Researcher: The target is the ribonuclease P protein component from Xylella fastidiosa, and these are the two starting sequences.
Target: MNSCKRFPRSARICLRSEYYVAFEQGRRYSSVLLRLHHLPTSGPVRLGLVVSRRVDIRAVNRNRIKRALREVMRQIAYKLVPGDYVVVVRQTAKDVSNAELSVALLSLLRRIGALPLAPIDNAMLPFFERNCSRK
Starting nanobody, numbered sequentially along the chain: QVQLQESGGGLEQPGGSLRLSCATSGVGYTVLLDGWYRQAPGKQRELVATFLKSGYTDYADFVEGRFTISRDNAKNTVYLQMNGLRPEDTAVYYCHAFLISRTTGRISEYWGQGTQVTVSS

Predicted starting complex, target first:
Amino acid sequence: MNSCKRFPRSARICLRSEYYVAFEQGRRYSSVLLRLHHLPTSGPVRLGLVVSRRVDIRAVNRNRIKRALREVMRQIAYKLVPGDYVVVVRQTAKDVSNAELSVALLSLLRRIGALPLAPIDNAMLPFFERNCSRK
Amino acid sequence: QVQLQESGGGLEQPGGSLRLSCATSGVGYTVLLDGWYRQAPGKQRELVATFLKSGYTDYADFVEGRFTISRDNAKNTVYLQMNGLRPEDTAVYYCHAFLISRTTGRISEYWGQGTQVTVSS
């Protein structure tokens, strides 16, 4: 069963009105790179991304940033509190690597209370090292 | 192998200073120091400061400008300069890294052993 790679329905927030509701009613936490809004719902985890031309005029770089952030959400969505997550990318993220964008999002998810802390052991502790994130 | 080694903790008076260090190494992974966390007795672990290799930083609200995180890229070492210490800063301080497998892209994490900071009156 490959259900881990698919959400029960569209995993993307498509309607502008849904973004606005998350902005108005959701919890908010910001870093120097990203602003995260989380609107708890009884539905599945969904993701909205806002990467404007103010971050970078080059579409290739905006798409790189989007793919990096989507990949994080794809790997961890099964552990997240249900609801709508809107990530607004700030101009400071323009030249930040995929790996560091990933860390920034994970840290915000933890700080907003949507992602539990891993246990403290000296062994390497993958918090979502399961076949679910592969395909 | 991945290693995170903290040092620099100890006993201080209120208003005093400490400088924590976290040295890292890793083979087969992109190792990204996330930053510093702390855990006081009976409390949940909480973020103190985040640090990205690109130089962007964030601090928890309780830091109130008293702590500064920095990095020496040549030594793969991250520092936390702690000034204006208060009794409520007493905790075990951990550095934390995310690891990204170079072969699979899987994300995991690693914690150091921790270093004790004690601030007494």
The structures and binding effects discussed here are all computed; none has been measured. The first candidate carries one edit, Y29S, in the CDR1 loop. What is its expected binding outcome relative to the baseline?

Modeller: In the baseline, the binder's Y29 has no steady contact with the target. The edit is likely improved relative to the baseline, so Y29S is carried forward. S29 makes no steady contact either, so the contacts don't explain the gain. One inference is that a large aromatic side chain earns little here, and a small polar one suits the spot at least as well.

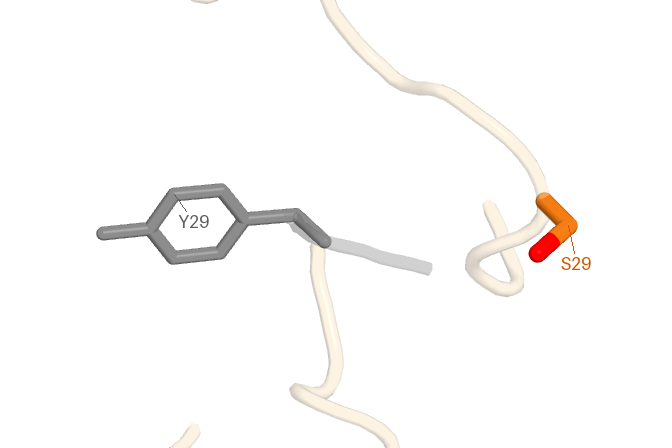
Close-up of Y29S, with the old side chain in gray and the new one in orange; target residues would be blue, but none is close enough to be drawn. The close-ups each come from a single predicted structure, whose polar contacts are dashed; the text follows the consensus of the predictions, so the two can differ.

Researcher: The next candidate has Y56H, in CDR2. How does predicted affinity change?

Modeller: Y56 lies against the target's V32, L33 and T92, and its side chain hydrogen-bonds to the backbone of T92. Predicted affinity falls, and the baseline stays as it is. H56 keeps only the contact with V32. The binder also moves somewhat, and K53 loses its backbone hydrogen bond to the target's E100. Histidine is smaller and more polar than tyrosine, which probably makes it a poorer partner for V32 and L33.

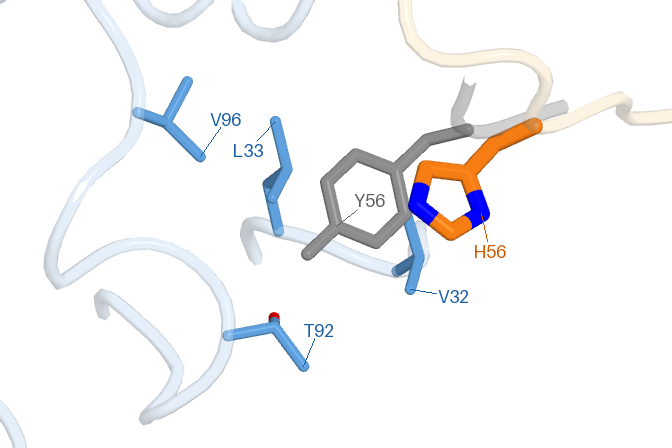
Close-up of Y56H near target residues V32, L33, T92 and V96.

Researcher: Now CDR3, with E109G. Should this edit go into the affinity-maturation round?

Modeller: E109 forms a salt bridge with the target's R110 and also touches A118. No; the edit is predicted to undermine binding badly, and it is dropped. G109 has only a marginal contact with D121. D34 gains a hydrogen bond to S107, but that evidently doesn't compensate. The likely reason is charge: glycine has no side chain with which to answer the positive R110.

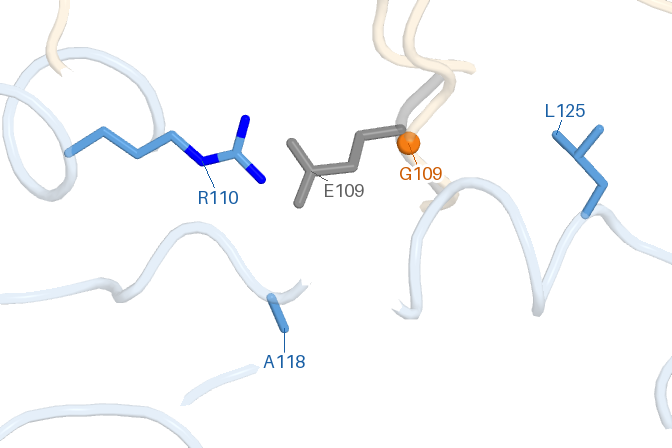
Close-up of E109G near target residues R110, A118 and L125.

Researcher: G105L is also in CDR3. Does it weaken the interaction between the binder and the target?

Modeller: G105 offers the target a single backbone hydrogen bond, to Q75. Yes, the edit is predicted to weaken the interaction, so the baseline stands. Yet L105 keeps that hydrogen bond and adds contacts with the target's A68, E71 and N98. The contacts alone don't account for the loss, though a greasy side chain beside polar E71 and N98 may be a poor match.

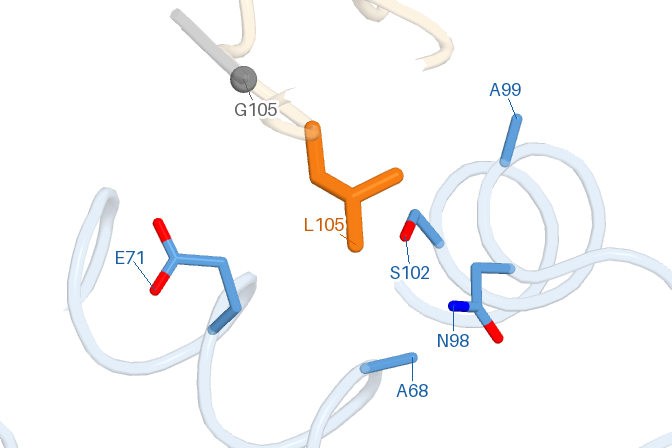
Close-up of G105L near target residues A68, E71, N98, A99 and S102.

Researcher: Two positions along, I107L swaps one greasy residue for another. How does it look for binding?

Modeller: I107 touches the target's V72, Q75 and L106, and its backbone hydrogen-bonds to Q75. The edit looks very poor: binding is predicted to deteriorate sharply, and isoleucine stays. L107 keeps the hydrogen bond and the contacts with Q75 and L106, but loses V72. Size and polarity hardly change, so the side chain's shape may matter here. One lost contact seems too little to explain so large a drop.

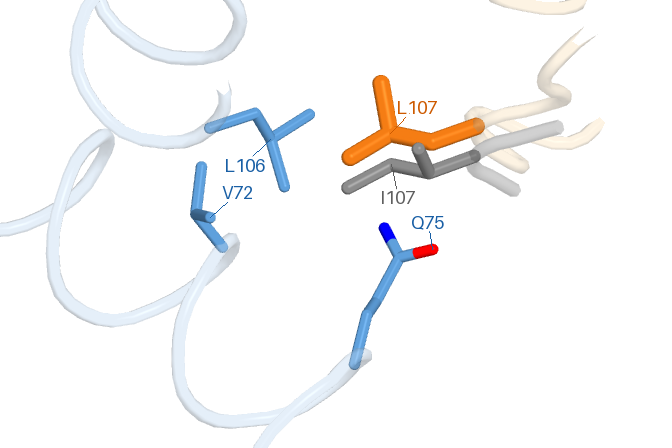
Close-up of I107L near target residues V72, Q75 and L106.

Researcher: Back in CDR2, the next candidate has S54T. What is the expected outcome relative to the baseline?

Modeller: S54 holds the target's E100 twice, with one hydrogen bond from its backbone and another from its side chain. The edit is likely impaired relative to the baseline and isn't kept. The binder shifts, T54 is left with only a slight contact with E100, and K53 loses its own backbone hydrogen bond there. Y37 gains a hydrogen bond to R110, without rescuing the prediction. Threonine still has a hydroxyl, so its extra bulk is the likelier problem.

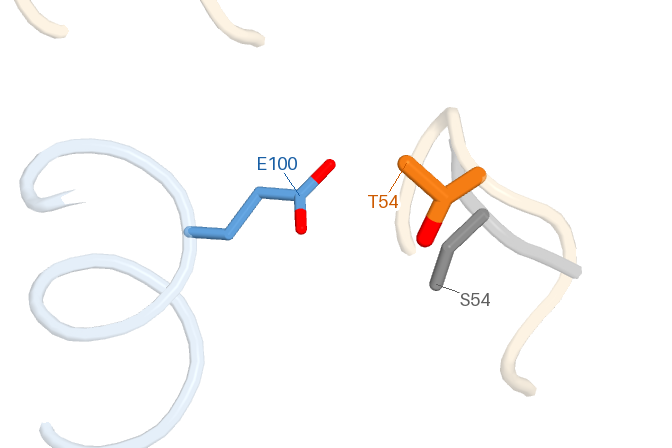
Close-up of S54T near target residue E100, with the old binder laid onto the new pose.

Researcher: Y110H is at the far end of CDR3. What happens to predicted affinity?

Modeller: Y110 has just a marginal contact with the target's N122. Predicted affinity falls, and the tyrosine stays. H110 has no steady contact at all. Losing so slight a touch explains little, so the cause remains open.

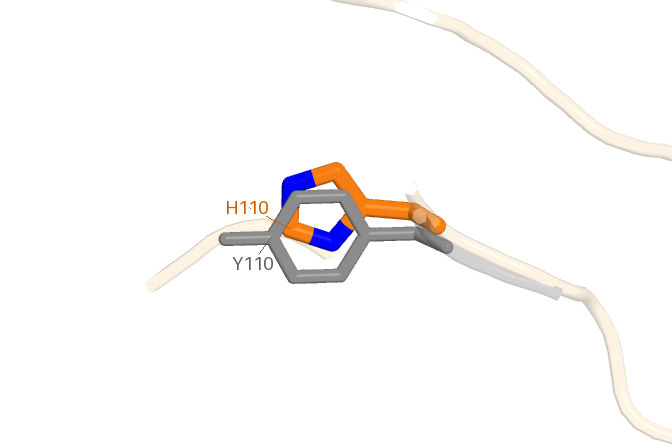
Close-up of Y110H, with the old binder laid onto the new pose and no target residue close enough to be drawn.

Researcher: V31F enlarges a CDR1 side chain. Should it go into the affinity-maturation round?

Modeller: V31 makes no steady contact with the target. The edit is optional; predicted binding seems unaffected, and the baseline keeps valine. F31 makes no steady contact either, which fits the flat result: the added aromatic bulk finds nothing to hold.

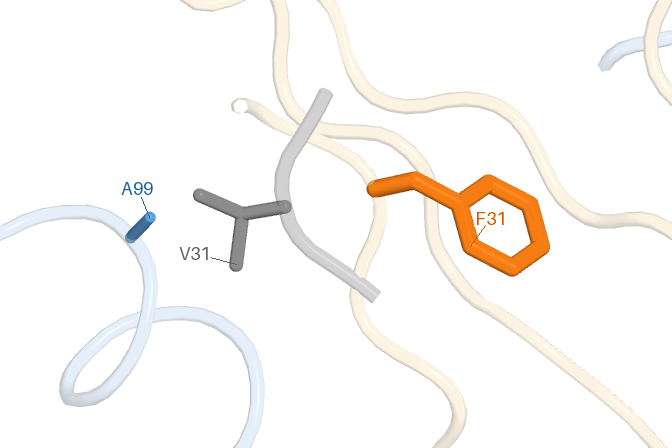
Close-up of V31F near target residue A99.

Researcher: Position 56 comes up again, this time as Y56G. Does this edit weaken the interaction?

Modeller: Y56 still touches the target's V32, L33 and T92 and hydrogen-bonds to the backbone of T92. No, the interaction is predicted to tighten, and Y56G joins Y29S in the baseline. G56 has no steady contact with the target, so the contacts on view would suggest the opposite result. With histidine predicted worse and glycine better, neither size nor contact count gives a simple rule here. Perhaps having no side chain relieves a strain that the contacts don't show.

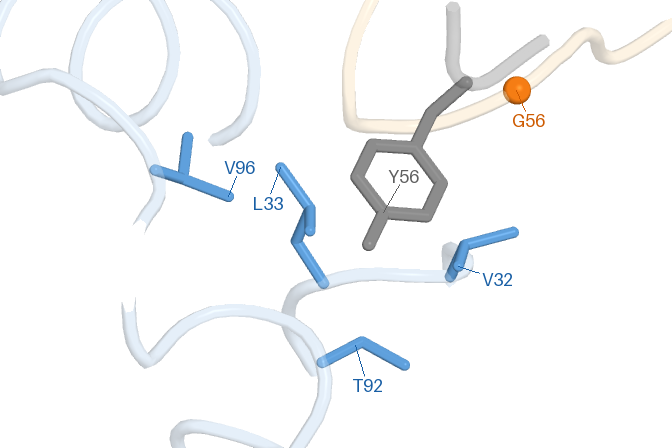
Close-up of Y56G near target residues V32, L33, T92 and V96.

Researcher: D34E, in CDR1, keeps the negative charge but lengthens the side chain. How does it look for binding?

Modeller: D34 has marginal contacts with the target's V103 and S107. The edit looks promising: binding is predicted to improve, and D34E is carried forward with the other two. E34 itself has no steady contact, but the binder shifts. Y37 gains a hydrogen bond to R110, and L52 now touches L33 and E100 on the target. Against that, D58 loses a salt bridge with R111, I100 loses A99, and G105 loses its backbone hydrogen bond to Q75. The gain may come from this rearrangement, but the contacts don't settle it.

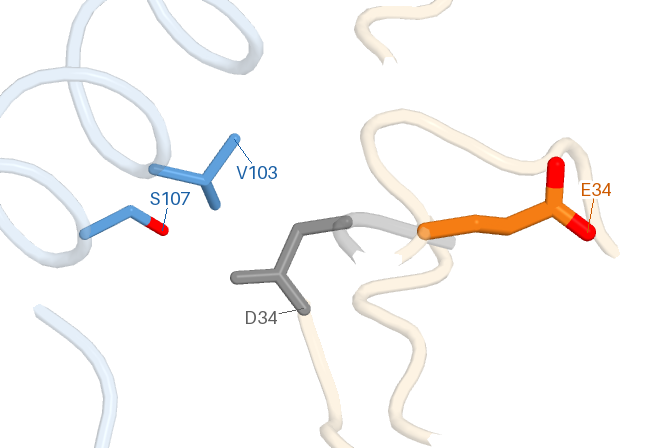
Close-up of D34E near target residues V103 and S107.

Researcher: On that new baseline, L52F goes into CDR2. What is the expected outcome?

Modeller: L52 touches the target's L33 and E100. The edit is likely comparable to the baseline, which is left unchanged. F52 reaches V32, L33 and A104, while T50 gains a hydrogen bond to S107 and D58 gains one to S31. However, S54 loses both its hydrogen bonds to E100, and Y59 loses a backbone hydrogen bond to R111. The gains and losses seem to offset each other.

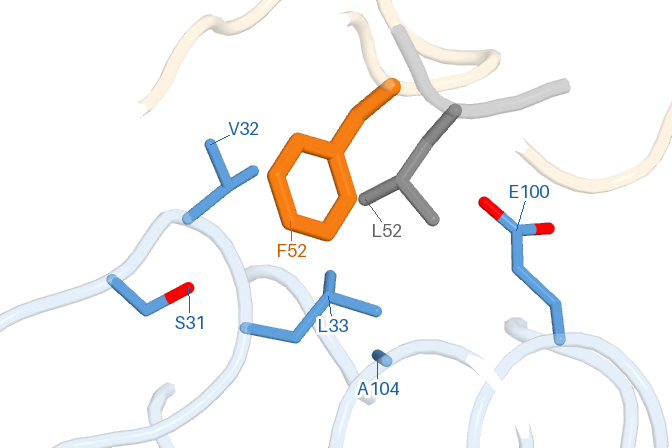
Close-up of L52F near target residues S31, V32, L33, E100 and A104.

Researcher: S54F puts an aromatic ring at position 54. How does predicted affinity change?

Modeller: In the baseline, S54 again makes its two hydrogen bonds to the target's E100, one from the backbone and one from the side chain. Predicted affinity falls a long way, and serine stays. F54 touches A99, E100 and V103, but both hydrogen bonds are gone and the binder settles in a different pose. Phenylalanine is bulky and its side chain can't hydrogen-bond, which probably makes it a bad substitute beside E100.

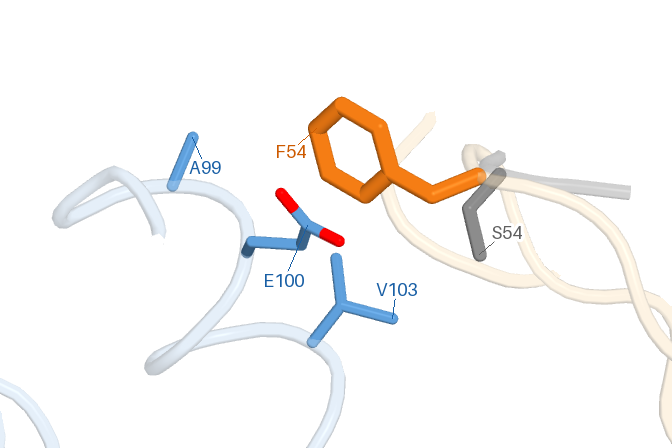
Close-up of S54F near target residues A99, E100 and V103, with the old binder laid onto the new pose.

Researcher: L52W tries a still larger ring at position 52. Should it go into the affinity-maturation round?

Modeller: L52 is the residue touching the target's L33 and E100. No; the edit is predicted to undermine binding, so leucine remains. W52 touches V32, E100, V103 and A104, and R45 and Y94 both gain contact with I120. In exchange, Y37 loses its hydrogen bond to R110 and I107 loses L125. As phenylalanine is predicted to be neutral here, tryptophan may simply be too large.

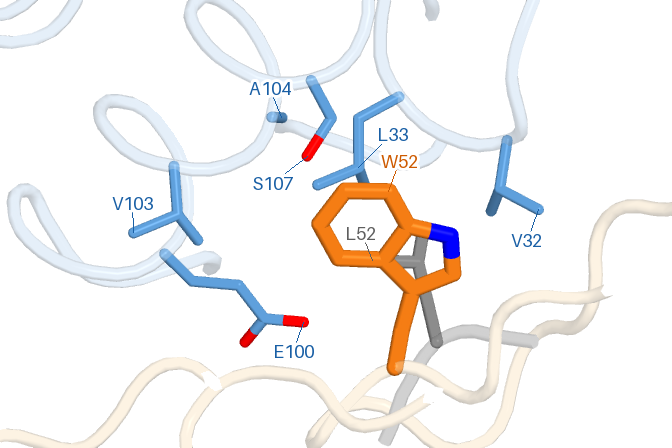
Close-up of L52W near target residues V32, L33, E100, V103, A104 and S107.

Researcher: In CDR1, L32R replaces a greasy side chain with a charged one. Does it weaken the interaction?

Modeller: L32 lies against the target's A99 and V103. Yes, the edit is predicted to weaken the interaction, and it goes no further. R32 keeps only a faint contact with V103, and the whole binder adopts a different pose. A positive charge is likely a poor partner for two nonpolar residues.

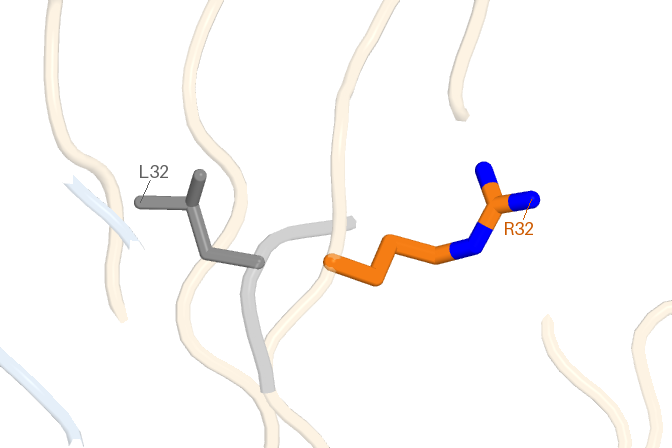
Close-up of L32R, with the old binder laid onto the new pose and no target residue close enough to be drawn.

Researcher: K53M does the reverse in CDR2, removing a charge. How does it look?

Modeller: K53 has a slight contact with the target's E100. The edit looks very poor, with a large predicted loss of binding, and lysine is retained. M53 touches V103 instead, in a different pose. Losing a positive charge near the negative E100 is a plausible reason, though the modest starting contact doesn't foreshadow so large a drop.

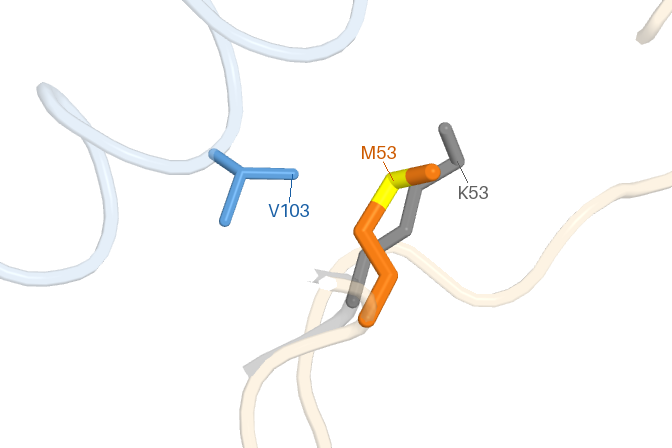
Close-up of K53M near target residue V103, with the old binder laid onto the new pose.

Researcher: S108Y adds a ring in CDR3. What is the expected outcome?

Modeller: S108 only grazes the target's N122 and L125. The edit is likely comparable to the baseline, so serine is kept. Y108 touches M124, L125 and P126, and D58 gains a salt bridge with R111. Meanwhile Y59 loses its backbone hydrogen bond to R111, and I107 loses L125. The new contacts seem to be paid for elsewhere.

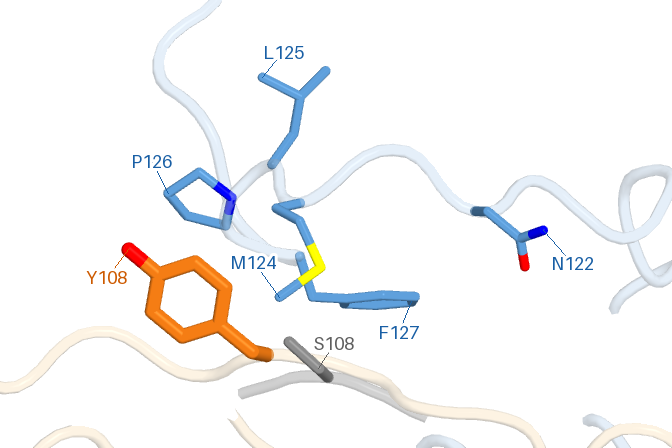
Close-up of S108Y near target residues N122, M124, L125, P126 and F127.

Researcher: D58V takes an acid out of CDR2. What happens to predicted affinity?

Modeller: D58 touches the target's S31 and V32, and its side chain hydrogen-bonds to the backbone of V32. Predicted affinity falls steeply, and aspartate stays. V58 has no steady contact, and the pose is different. Valine's side chain can't form a hydrogen bond, which probably contributes.

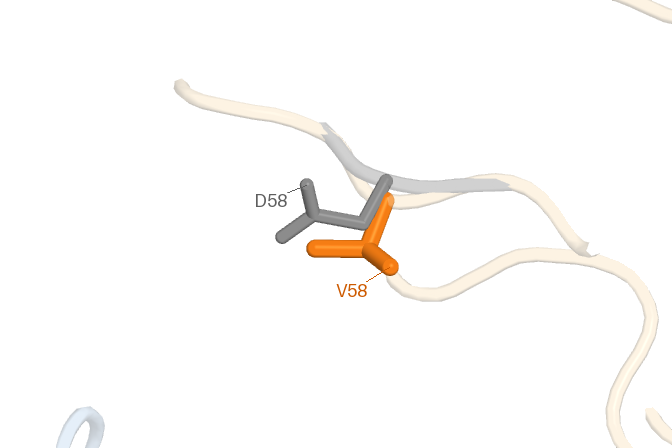
Close-up of D58V, with the old binder laid onto the new pose and no target residue close enough to be drawn.

Researcher: L33G strips a side chain from CDR1. Should it go into the affinity-maturation round?

Modeller: The binder's L33 touches the target's V103. No; the edit seems, on prediction, to undermine binding, and the baseline holds. G33 touches nothing steadily. The binder's L52 also loses the target's L33 and E100, and D58 trades its hydrogen bond to V32 for a salt bridge with R111. Glycine has no side chain to offer V103, the likeliest reason for the loss.

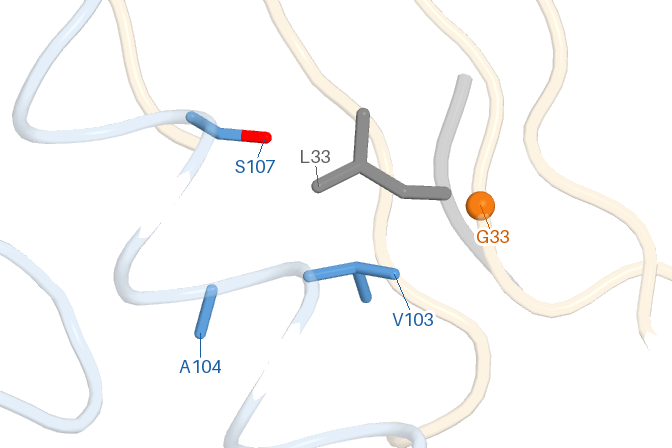
Close-up of L33G near target residues V103, A104 and S107.

Researcher: That was the last candidate. Which design is best overall?

Modeller: It is the baseline carrying Y29S, Y56G and D34E, predicted to bind far better than the starting design.
Final nanobody: QVQLQESGGGLEQPGGSLRLSCATSGVGSTVLLEGWYRQAPGKQRELVATFLKSGGTDYADFVEGRFTISRDNAKNTVYLQMNGLRPEDTAVYYCHAFLISRTTGRISEYWGQGTQVTVSS

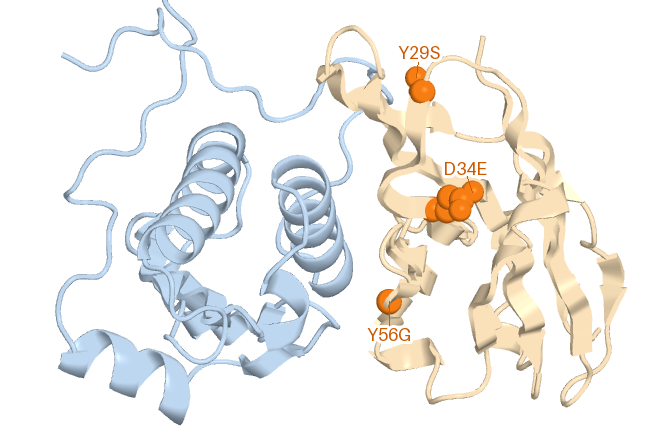
The whole final complex, with the target in pale blue, the binder in pale orange and the side chains that differ from the start as orange spheres.

Researcher: What, then, does this target want from a binder?

Modeller: The predictions favor greasy side chains against the target's A99 and V103. The binder's L32 and L33 fill that role, and both a charge at 32 and a glycine at 33 are predicted to cost binding. Position 52 also suits a greasy residue: leucine and phenylalanine look equivalent, while tryptophan looks too big. At 107, isoleucine is strongly preferred to leucine, for reasons only partly visible.

Polar and charged partners matter as much. E109 should stay acidic to face the target's R110. S54 should stay small and able to hydrogen-bond to E100, since both threonine and phenylalanine are predicted to do worse. K53 is best left positive near E100, and D58 is best left able to hydrogen-bond near V32.

Contact isn't everything, though. Serine at 29, glycine at 56 and glutamate at 34 are each predicted to help without any steady contact of their own. Position 56 is no license for just any smaller residue, since histidine is predicted to do worse than tyrosine. Extra bulk at 31 or 108 seems to bring nothing, and leucine at 105 or histidine at 110 looks harmful without a clear cause. Y37, R45, L47, F98 and W111 also touch the target in the final design, but no edit tests them, so their importance remains an open question.